# A nanobody against a fungal GST-domain protein

The surface this nanobody covers combines a helical stretch with neighbouring loops, mixing nonpolar patches with charged side chains. It belongs to a GST N-terminal domain-containing protein from Agaricales.

Target sequence: MSTQPIIFYDIPSTAPGCAWSPNTWKIRYAFNLKGLPYKTTWIEYPDIADLCKSIGAEPTMIRKDGSPYYSLPVIKDPNTGAVVSDSARIADYLDATYPNLPKLMPAGTETLQRGFRVAAESATDPLTPYVIPAVAHILHPRSKEYFVRTREERFGKKLEDVVPTGEAHDVAWKALEAGYAKINGWTTPGSPFVMGDTVSYADLVIAAELQWCLKAFGANSDSWKGMMAWHEGRWARLISDLQRYEGPNEDVHA

Starting nanobody: EVQLQASGGGLVQAGGSLRLSCAASGSDDSNLPMAWYRQSPGKERELVAKSLYLGALYADSVKGRFTISNDAAKNTVDLQMNSLKPEDTAVYYCNAGVLVTTAGGVRLRNVWGQGTQVTVSS

The predicted pose of the binder on its target:
């Protein structure tokens, strides 16, 4: 049935195409793979909690002090009235609610897909000291202030001091390459996707992190070019194979 | 149905150049990923070059000598082969990865063109 666009709440940036966050990219890919009509509503970091409360979106975590934590992605589906938080729950919702559209998680693989996501994100944990400081440079002023303050609190130091340099960079960058080598080793040699020839949510998880690096580091950076050369171009092939699911250009002059 | 038409092969002396061209038809995807493979007698088919939306991949044996280029609007991909060597002698195949969409999921299917012979004499 023809449907009203689902409202997709995402965080803007100055990077080409506006979309940058790996957590929201998983869902952006999901919408485009399914061919579901959606409209992006761009929300700056300081406004996320109030937005979520106003539309009835559930918190995604409970902080140590017991207070709720609100995050994006969030969707509001005018066709059903649902408001869904958390990228994994959104993916489940889309497969369940639109069963005639292409599956993100093929039948019987749902638990494996979730396990894969945890393992893949753990393997790429060495991204954190590189990508988090780089993100600060692509955020609008209000979101940049929020992001820098909260991430410096988390790291216990200035973001500029988080980025490995010199010999520390050589070690940390090789740890990141090893993380991606681990993911590469989980798949059958020559297979384009985690499930062989079939695109699934697992591939969207990997591609979303690559989008994060692309937007934060920049397409012309040595970091991005280095990543695209790893493992005989495995990740360059993945991004290229999924290019059609990146969606329309969301560049916003704001 | 996607179909691939390759052209441009032939006989050339070592050190010479050839340009292969491949055109895709039957696709509504303006950014169809395309590649060149080759197969020498007694060997398995190997990737030579693949056009990516953020660059290109090359086999080590051809880096610096071969250049892949594409016109996404026309779904064509060319392989410029310079400084050819006798070991470049092979049948060259154009390839495209086509995404087939069903309710059960999205699947990549490889489509192959007819081979074109490249022969490099010493």
């Amino acid at each position: 049935m023809s449907t009203q666009p689902i409202i997709f709440y995402d965080i803007p940036s100055t990077a080409p195409g506006c979309a940058w966050s790996p957590n929201t990219w998983k869902i952006r890919y999901a919408f485009n793979l399914k061919g579901l009509p959606y409209k992006t509503t761009w929300i700056e970091y300081p406004d996320i909690a109030d937005l979520c409360k106003s539309i009835g979106a559930e918190p995604t975590m409970i902080r140590k002090d017991g207070s709720p934590y609100y995050s994006l992605p969030v969707i509001k589906d005018p066709n059903t009235g649902a408001v869904v938080s958390d990228s994994a729950r959104i993916a489940d919702y889309l497969d369940a609610t639109y069963p005639n559209l292409p599956k993100l998680m093929p039948a019987g693989t749902e638990t494996l897909q979730r396990g894969f996501r945890v393992a893949a994100e753990s393997a790429t944990d060495p991204l954190t000291p590189y990508v988090i400081p780089a993100v600060a440079h692509i955020l609008h002023p209000r979101s940049k202030e929020y992001f820098v303050r909260t991430r410096e609190e988390r790291f216990g130091k200035k973001l500029e001091d988080v980025v490995p340099t010199g010999e520390a960079h050589d070690v940390a960058w090789k740890a990141l390459e090893a993380g991606y080598a681990k993911i590469n080793g989980w798949t059958t040699p020559g297979s384009p996707f985690v499930m062989g020839d079939t695109v699934s949510y697992a591939d969207l998880v990997i591609a979303a992190e690559l989008q994060w690096c692309l937007k934060a580091f920049g397409a012309n950076s040595d970091s991005w070019k280095g990543m695209m050369a790893w493992h005989e171009g495995r990740w360059a092939r993945l991004i290229s194979d999924l290019q059609r699911y990146e969606g329309p250009n969301e560049d916003v002059h704001a | 149905e996607v179909q691939l038409q390759a052209s441009g092969g032939g006989l050339v002396q070592a050190g010479g150049s050839l340009r292969l061209s491949c055109a895709a038809s039957g696709s509504d995807d303006s950014n169809l990923p395309m590649a060149w493979y080759r197969q020498s007698p007694g060997k398995e088919r190997e990737l030579v070059a693949k056009s990516l939306y953020l660059g290109a991949l090359y086999a080590d044996s051809v880096k610096g000598r071969f250049t892949i280029s594409n016109d996404a609007a026309k779904n064509t991909v060319d392989l410029q082969m310079n400084s050819l060597k006798p070991e470049d002698t092979a049948v060259y195949y154009c390839n495209a990865g086509v995404l087939v969409t069903t309710a059960g999921g999205v699947r990549l299917r490889n489509v192959w063109g007819q081979g074109t012979q490249v022969t490099v004499s010493s």

Numbering runs sequentially along each chain, not by an antibody scheme. All structures and outcomes here are computed predictions, not measurements.

## Round 1

The binder takes phenylalanine in place of Tyr53, isoleucine in place of Leu57 and serine in place of Arg107. In CDR2, Tyr53 lies against the target's Ile239, Ser240 and Gln243 and hydrogen-bonds to Glu246, while Leu57 covers Gly233 and Arg237. In CDR3, Arg107 forms a salt bridge with the target's Asp197.

Scored against the target, the variant shows a large loss in predicted affinity. Ile57 keeps the old contacts, but Phe53 loses Ile239 and Glu246, and Ser107 trades the salt bridge for a hydrogen bond to Thr198. Either change could contribute.

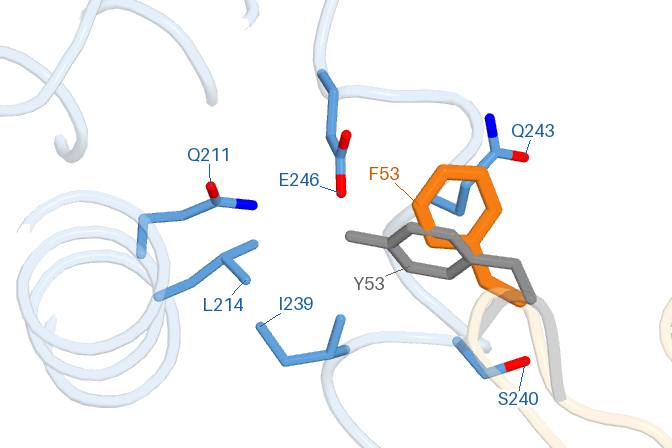
Phenylalanine in place of Tyr53 near the target's Ile239, Ser240, Gln243 and Glu246, with the old side chain gray, the new one orange and target residues blue. Only one of the repeated predictions is pictured each time, with dashes for its possible hydrogen bonds; a bond that most other predictions lack is treated as absent in the text.

## Round 2

The edits are tyrosine in place of Leu54, leucine in place of Thr102 and alanine in place of Arg107. Leu54 rests on the target's Leu214 and Trp224, Thr102 grazes Pro102, and Arg107 pairs with Asp197.

Put simply, this binder is predicted to stick less tightly. Tyr54 adds contact with Ile239, but Leu102 finds no stable partner, Ala107 cannot form the salt bridge, and several contacts elsewhere lapse. Removing the charge at 107 is a suspect shared with round 1.

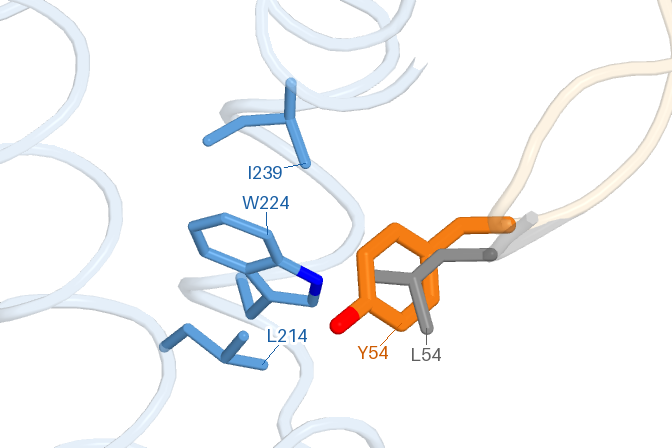
Tyrosine in place of Leu54, with the target's Leu214, Trp224 and Ile239.

## Round 3

This round puts tyrosine in place of Asn31 in CDR1, serine in place of Thr101 and proline in place of Ala103. Asn31 touches the target's Gln243 and Thr101 its Pro102. Ala103 meets Asn100 and hydrogen-bonds, backbone to backbone, with Lys103.

Per the model, binding moves upward, and this becomes the running best. Tyr31 adds a hydrogen bond to Ser240, Ser101 eases off the target, and Pro103 keeps alanine's contacts. Tyrosine's reach or proline's rigidity may explain the gain, which comes despite binder Tyr53 losing its bond to Glu246.

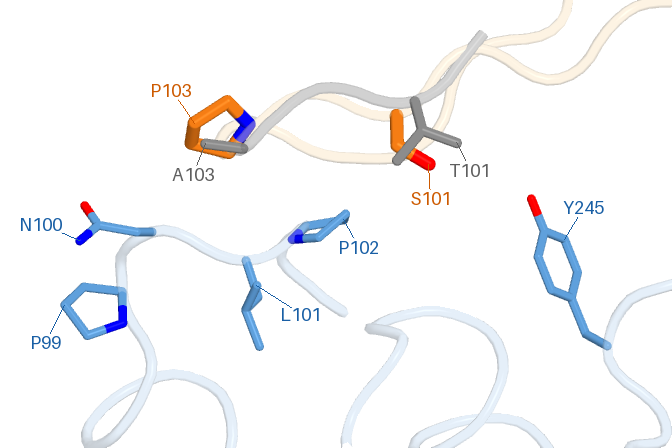
Proline in place of Ala103 and serine in place of Thr101, near the target's Asn100, Leu101 and Pro102.

## Round 4

CDR3 receives arginine in place of Ser101, asparagine in place of Thr102 and phenylalanine in place of Leu108. The first two old residues skim the target around Pro102. Leu108 sits on Pro192 and shares a backbone hydrogen bond with Asp197.

With these edits, the modelled binder appears to underperform the running best by a wide margin. Yet Arg101 bonds to the backbone of the target's Asn32 and Leu33, Phe108 extends onto Phe193, and Asn102 stays peripheral. Binder Arg107 slips off Thr198, but the contacts hardly explain so large a drop.

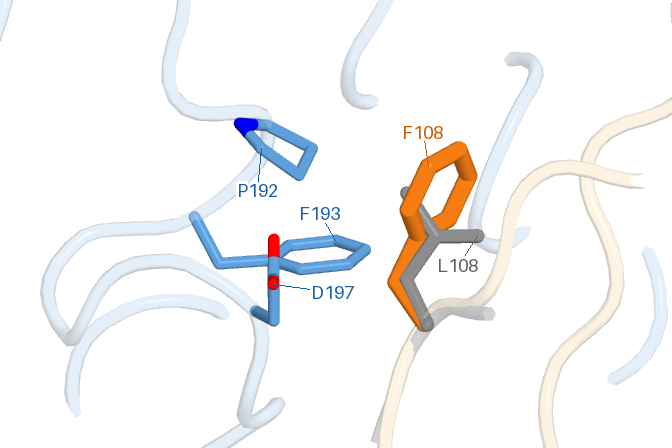
Phenylalanine in place of Leu108, with the target's Pro192, Phe193 and Asp197.

## Round 5

The variant has glycine in place of Pro33, phenylalanine in place of Leu99 and serine in place of Thr102. Pro33 brushes the target's Ser240 and Asp241, Leu99 nestles against Phe193, Arg244 and Tyr245, and Thr102 is marginal.

The computed result is a loss in affinity. Phe99 reaches further, to Val199 and Asp241, and Ser102 remains marginal. Gly33 has no lasting contact, and binder Tyr31 loses its bond to Ser240. Flexible glycine may loosen CDR1, though this round cannot separate the edits.

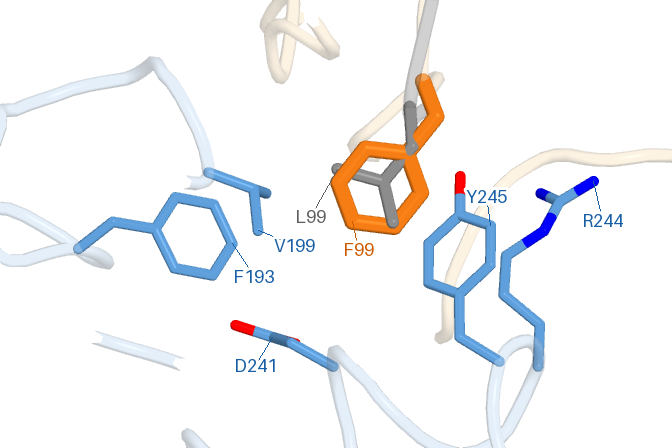
Phenylalanine in place of Leu99, among the target's Phe193, Val199, Asp241, Arg244 and Tyr245.

## Round 6

The sole edit is threonine in place of Leu52, which lies across the target's Ala236, Arg237 and Ser240.

In short, the binder is expected to stick far less tightly. Thr52 only grazes Ser240, and neighbouring Tyr53 loses its backbone hydrogen bond to that residue. Shorter and more polar, threonine probably cannot cover the helix face as leucine does.

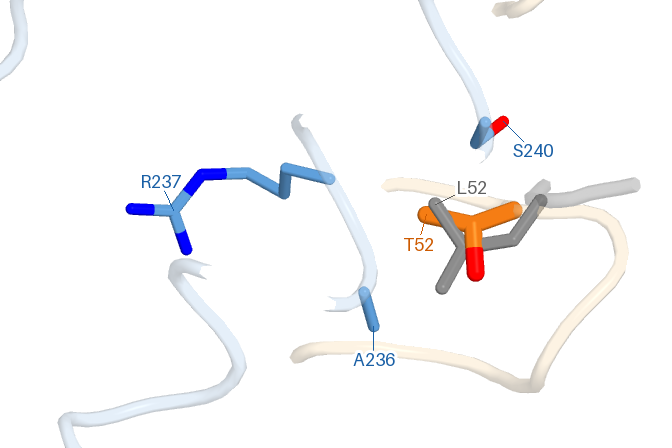
Threonine in place of Leu52, facing the target's Ala236, Arg237 and Ser240.

## Round 7

Here the edits are aspartate in place of Ser51, proline in place of Leu52 and leucine in place of Pro103. Ser51 lightly touches the target's Ser240, Leu52 covers the helix, and Pro103 meets Asn100 and Lys103.

Modelled binding moves sharply downward. No reliable bound arrangement emerges, so new contacts cannot be described. Given round 6, losing Leu52 is a plausible cause, and proline could also distort CDR2.

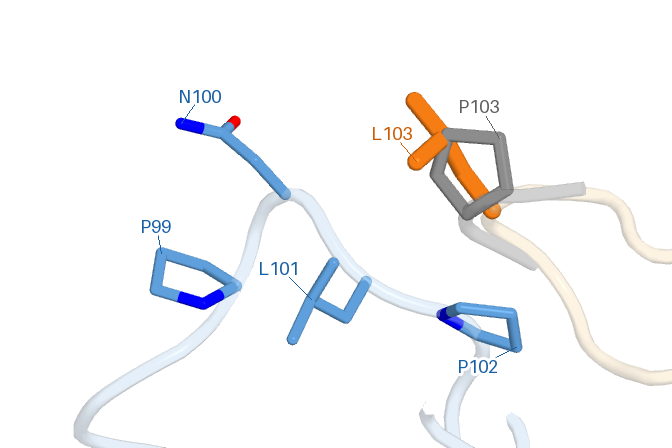
Leucine in place of Pro103, beside the target's Pro99, Asn100, Leu101 and Pro102.

## Round 8

Phenylalanine in place of Leu99 returns on its own. The leucine contacts the target's Phe193, Arg244 and Tyr245.

With this edit, the binder is predicted to outbind the running best, and replaces it. Phe99 keeps those partners and adds Asp241, while binder Tyr31 gains a backbone hydrogen bond to Arg244 and Leu108 settles on Phe193. The larger ring probably fills this partly aromatic site better. The loss in round 5 therefore points to the accompanying edits.

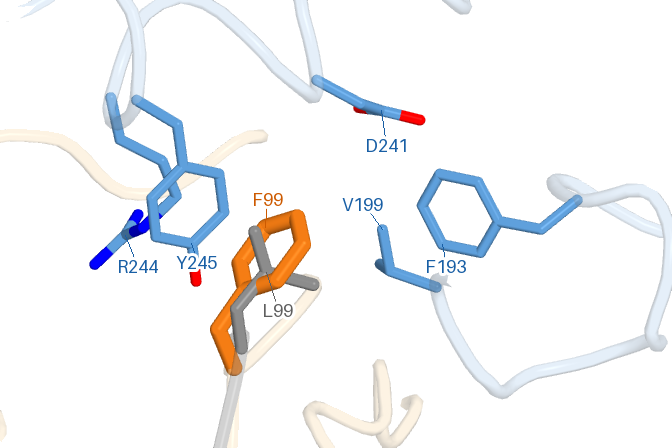
Phenylalanine in place of Leu99, with the target's Phe193, Asp241, Arg244 and Tyr245.

## Round 9

The edit is lysine in place of Arg107, which now leans on the target's Asp197.

The variant shows essentially no change in predicted affinity, and the running best stands. Lys107 shifts onto Thr198. Either long, positive side chain seems acceptable beside this acidic loop.

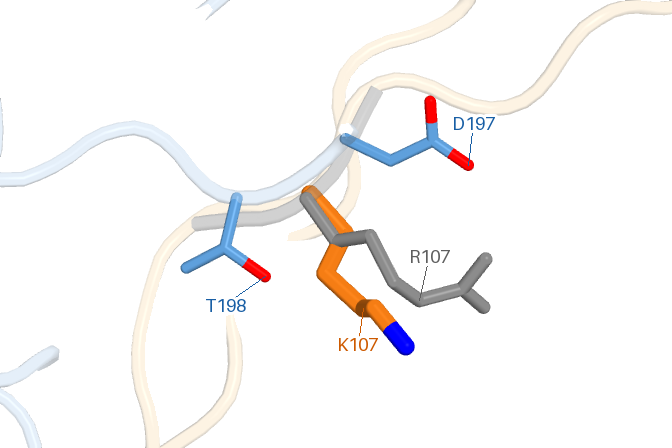
Lysine in place of Arg107, near the target's Asp197 and Thr198.

## Round 10

This round combines arginine in place of Pro33, lysine in place of Arg107 and arginine in place of Leu108. Pro33 skims the target's Asp241, and Arg107 touches Asp197. Leu108 covers Pro192 and Phe193, its backbone bonded to Asp197.

Put simply, the binder is predicted to stick more tightly, and all three edits carry forward. Arg33 hydrogen-bonds to Gln243, and Lys107 rests on Thr198. Arg108 preserves leucine's contacts and adds a salt bridge to Asp241, its chain offering both packing and charge. Since Lys107 alone was neutral, one or both new arginines probably supply the gain.

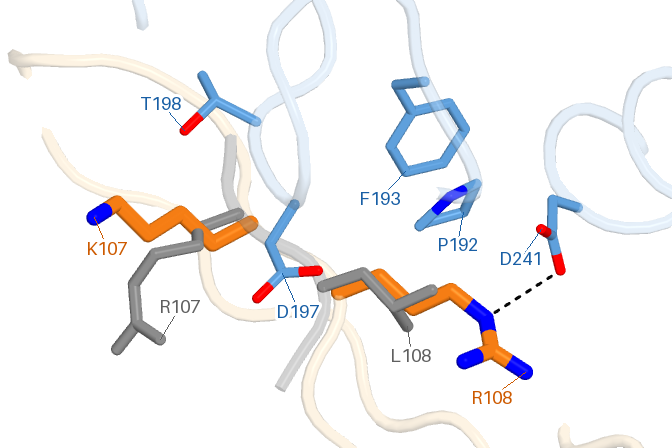
Arginine in place of Leu108 and lysine in place of Arg107, with the target's Pro192, Phe193, Asp197, Thr198 and Asp241.

## Round 11

CDR3 takes serine in place of Gly105, which just brushes the target's Pro102 and Lys103.

Per the model, binding moves neither up nor down, and the edit is dropped. Ser105 also grazes Thr198, to which binder Lys107 now hydrogen-bonds. Such peripheral polar contacts may do little more than replace water.

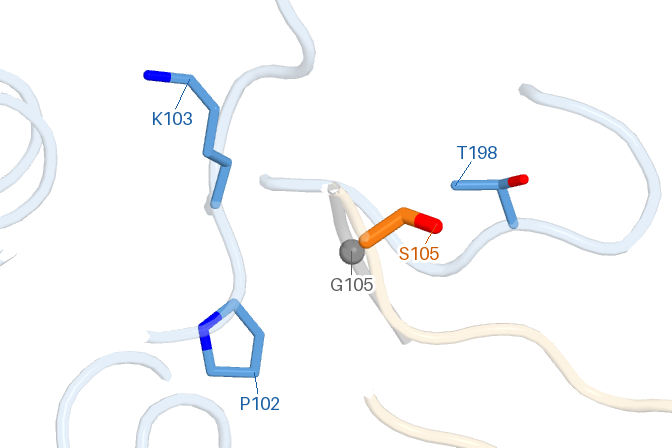
Serine in place of Gly105, near the target's Pro102, Lys103 and Thr198.

## Round 12

The edits are isoleucine in place of Leu32, threonine in place of Val100 and serine in place of Thr102. Leu32 skims the target's Arg244, Val100 has no regular partner, and Thr102 grazes Leu101 and Pro102.

In the prediction, the binder appears to match the running best, which stays. Contacts hardly change, as might be expected of modest substitutions at the rim.

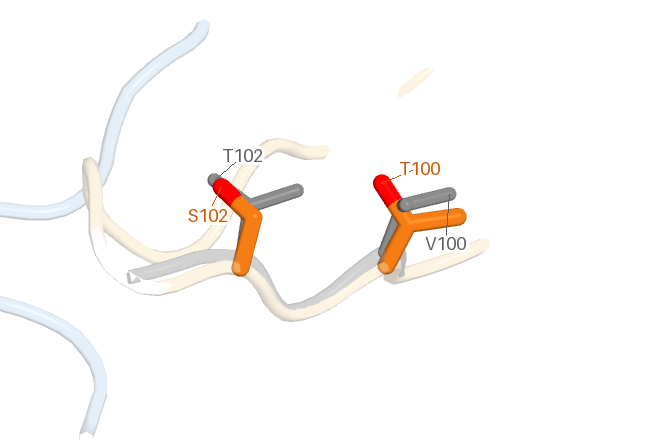
Serine in place of Thr102 and threonine in place of Val100, with no target residue near enough to draw.

## Round 13

The binder receives leucine in place of Tyr53, asparagine in place of Gly97 and threonine in place of Pro103. Tyr53 covers the target's Ile239, Ser240 and Gln243, Gly97 brushes Arg244, and Pro103 meets Asn100 and Lys103.

Scored against the target, this variant shows a large computed loss in affinity. Thr103 keeps proline's contacts, but Leu53 loses Ile239, as phenylalanine did. Asn97 edges toward Asp241, binder Arg108 switches its salt bridge from Asp241 to Asp197, and Phe99 leaves Tyr245. Losing tyrosine or crowding at 97 could be responsible.

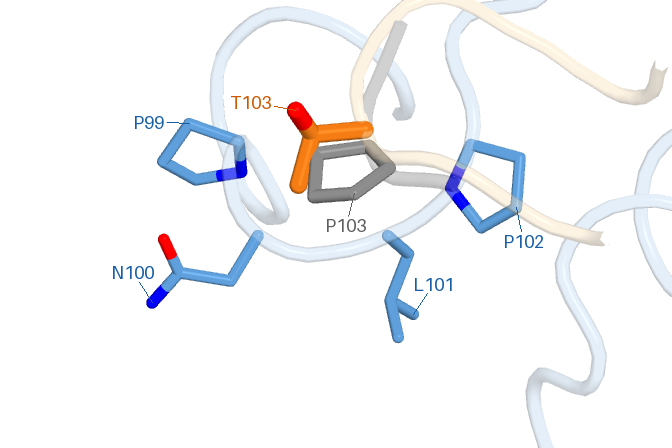
Threonine in place of Pro103, beside the target's Pro99, Asn100, Leu101 and Pro102.

## Round 14

The single edit is glutamate in place of Gly104, which lies at the fringe of the target's Lys103 and Pro106.

The binder is expected to stick just as before, so the edit is not kept. Glu104 grazes Lys103 without forming a salt bridge, probably leaving its charge in solvent.

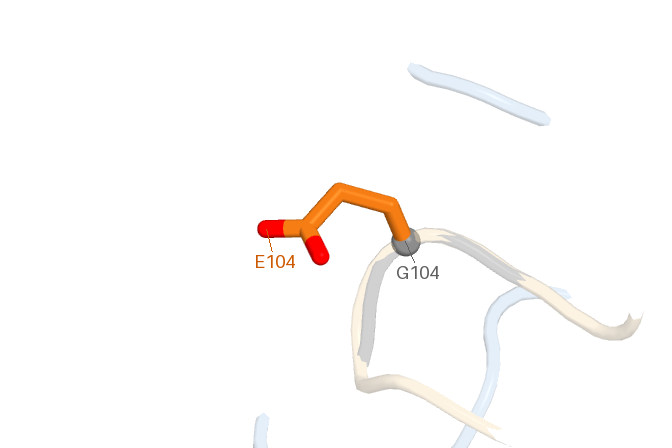
Glutamate in place of Gly104, with no target residue within drawing range.

## Round 15

This round joins isoleucine in place of Leu32, serine in place of Thr102 and glutamate in place of Gly104. The old residues lightly touch the target's Arg244, Pro102 and Lys103, respectively.

Modelled binding holds about level, leaving the running best unchanged. All three new side chains remain peripheral, which likely explains the indifference.

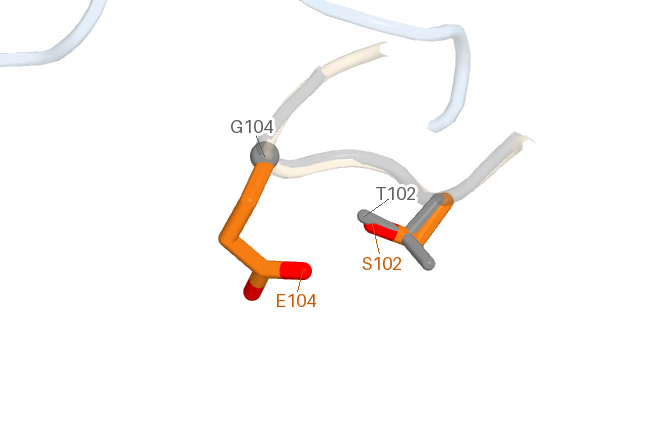
Serine in place of Thr102 and glutamate in place of Gly104, with no target residue close enough to show.

## What this target wants

The best design comes from round 10 and carries Tyr31, Arg33, Phe99, Ser101, Pro103, Lys107 and Arg108. Its interface is confidently modelled, and its predicted binding far exceeds that of the start.

Final nanobody: EVQLQASGGGLVQAGGSLRLSCAASGSDDSYLRMAWYRQSPGKERELVAKSLYLGALYADSVKGRFTISNDAAKNTVDLQMNSLKPEDTAVYYCNAGVFVSTPGGVKRRNVWGQGTQVTVSS

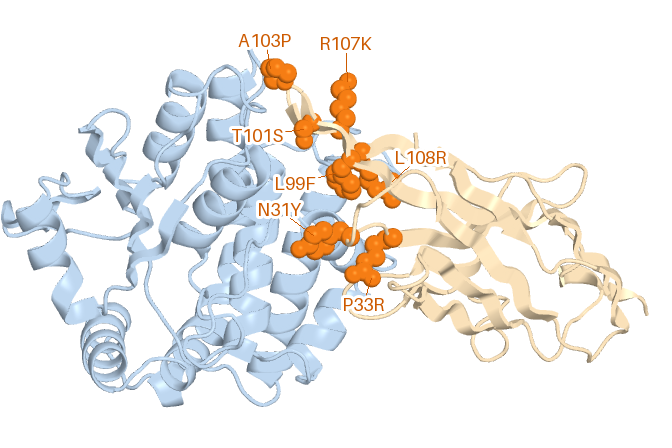
The final complex, with the target pale blue, the binder pale orange and side chains that differ from the start as orange spheres.

The predictions favor leucine at binder position 52, covering the target helix, and phenylalanine at 99, against the target's Phe193 and Tyr245. Single edits support both. Combined edits also favor tyrosine at 31 and 53 and arginine at 33, all near the target's Gln243, along with proline at 103, arginine or lysine at 107, and arginine at 108 reaching the target's Asp241.

Binder Asp29 pairs with the target's Arg244, and Val106 packs against its Leu33 and Val199, though neither was varied. Binder positions 32, 100, 102, 104 and 105 tolerate some substitutions without predicted benefit. The predictions argue most clearly against a short, polar residue at 52, and more tentatively against replacing Tyr53, placing glycine at 33 or removing the positive charge at 107.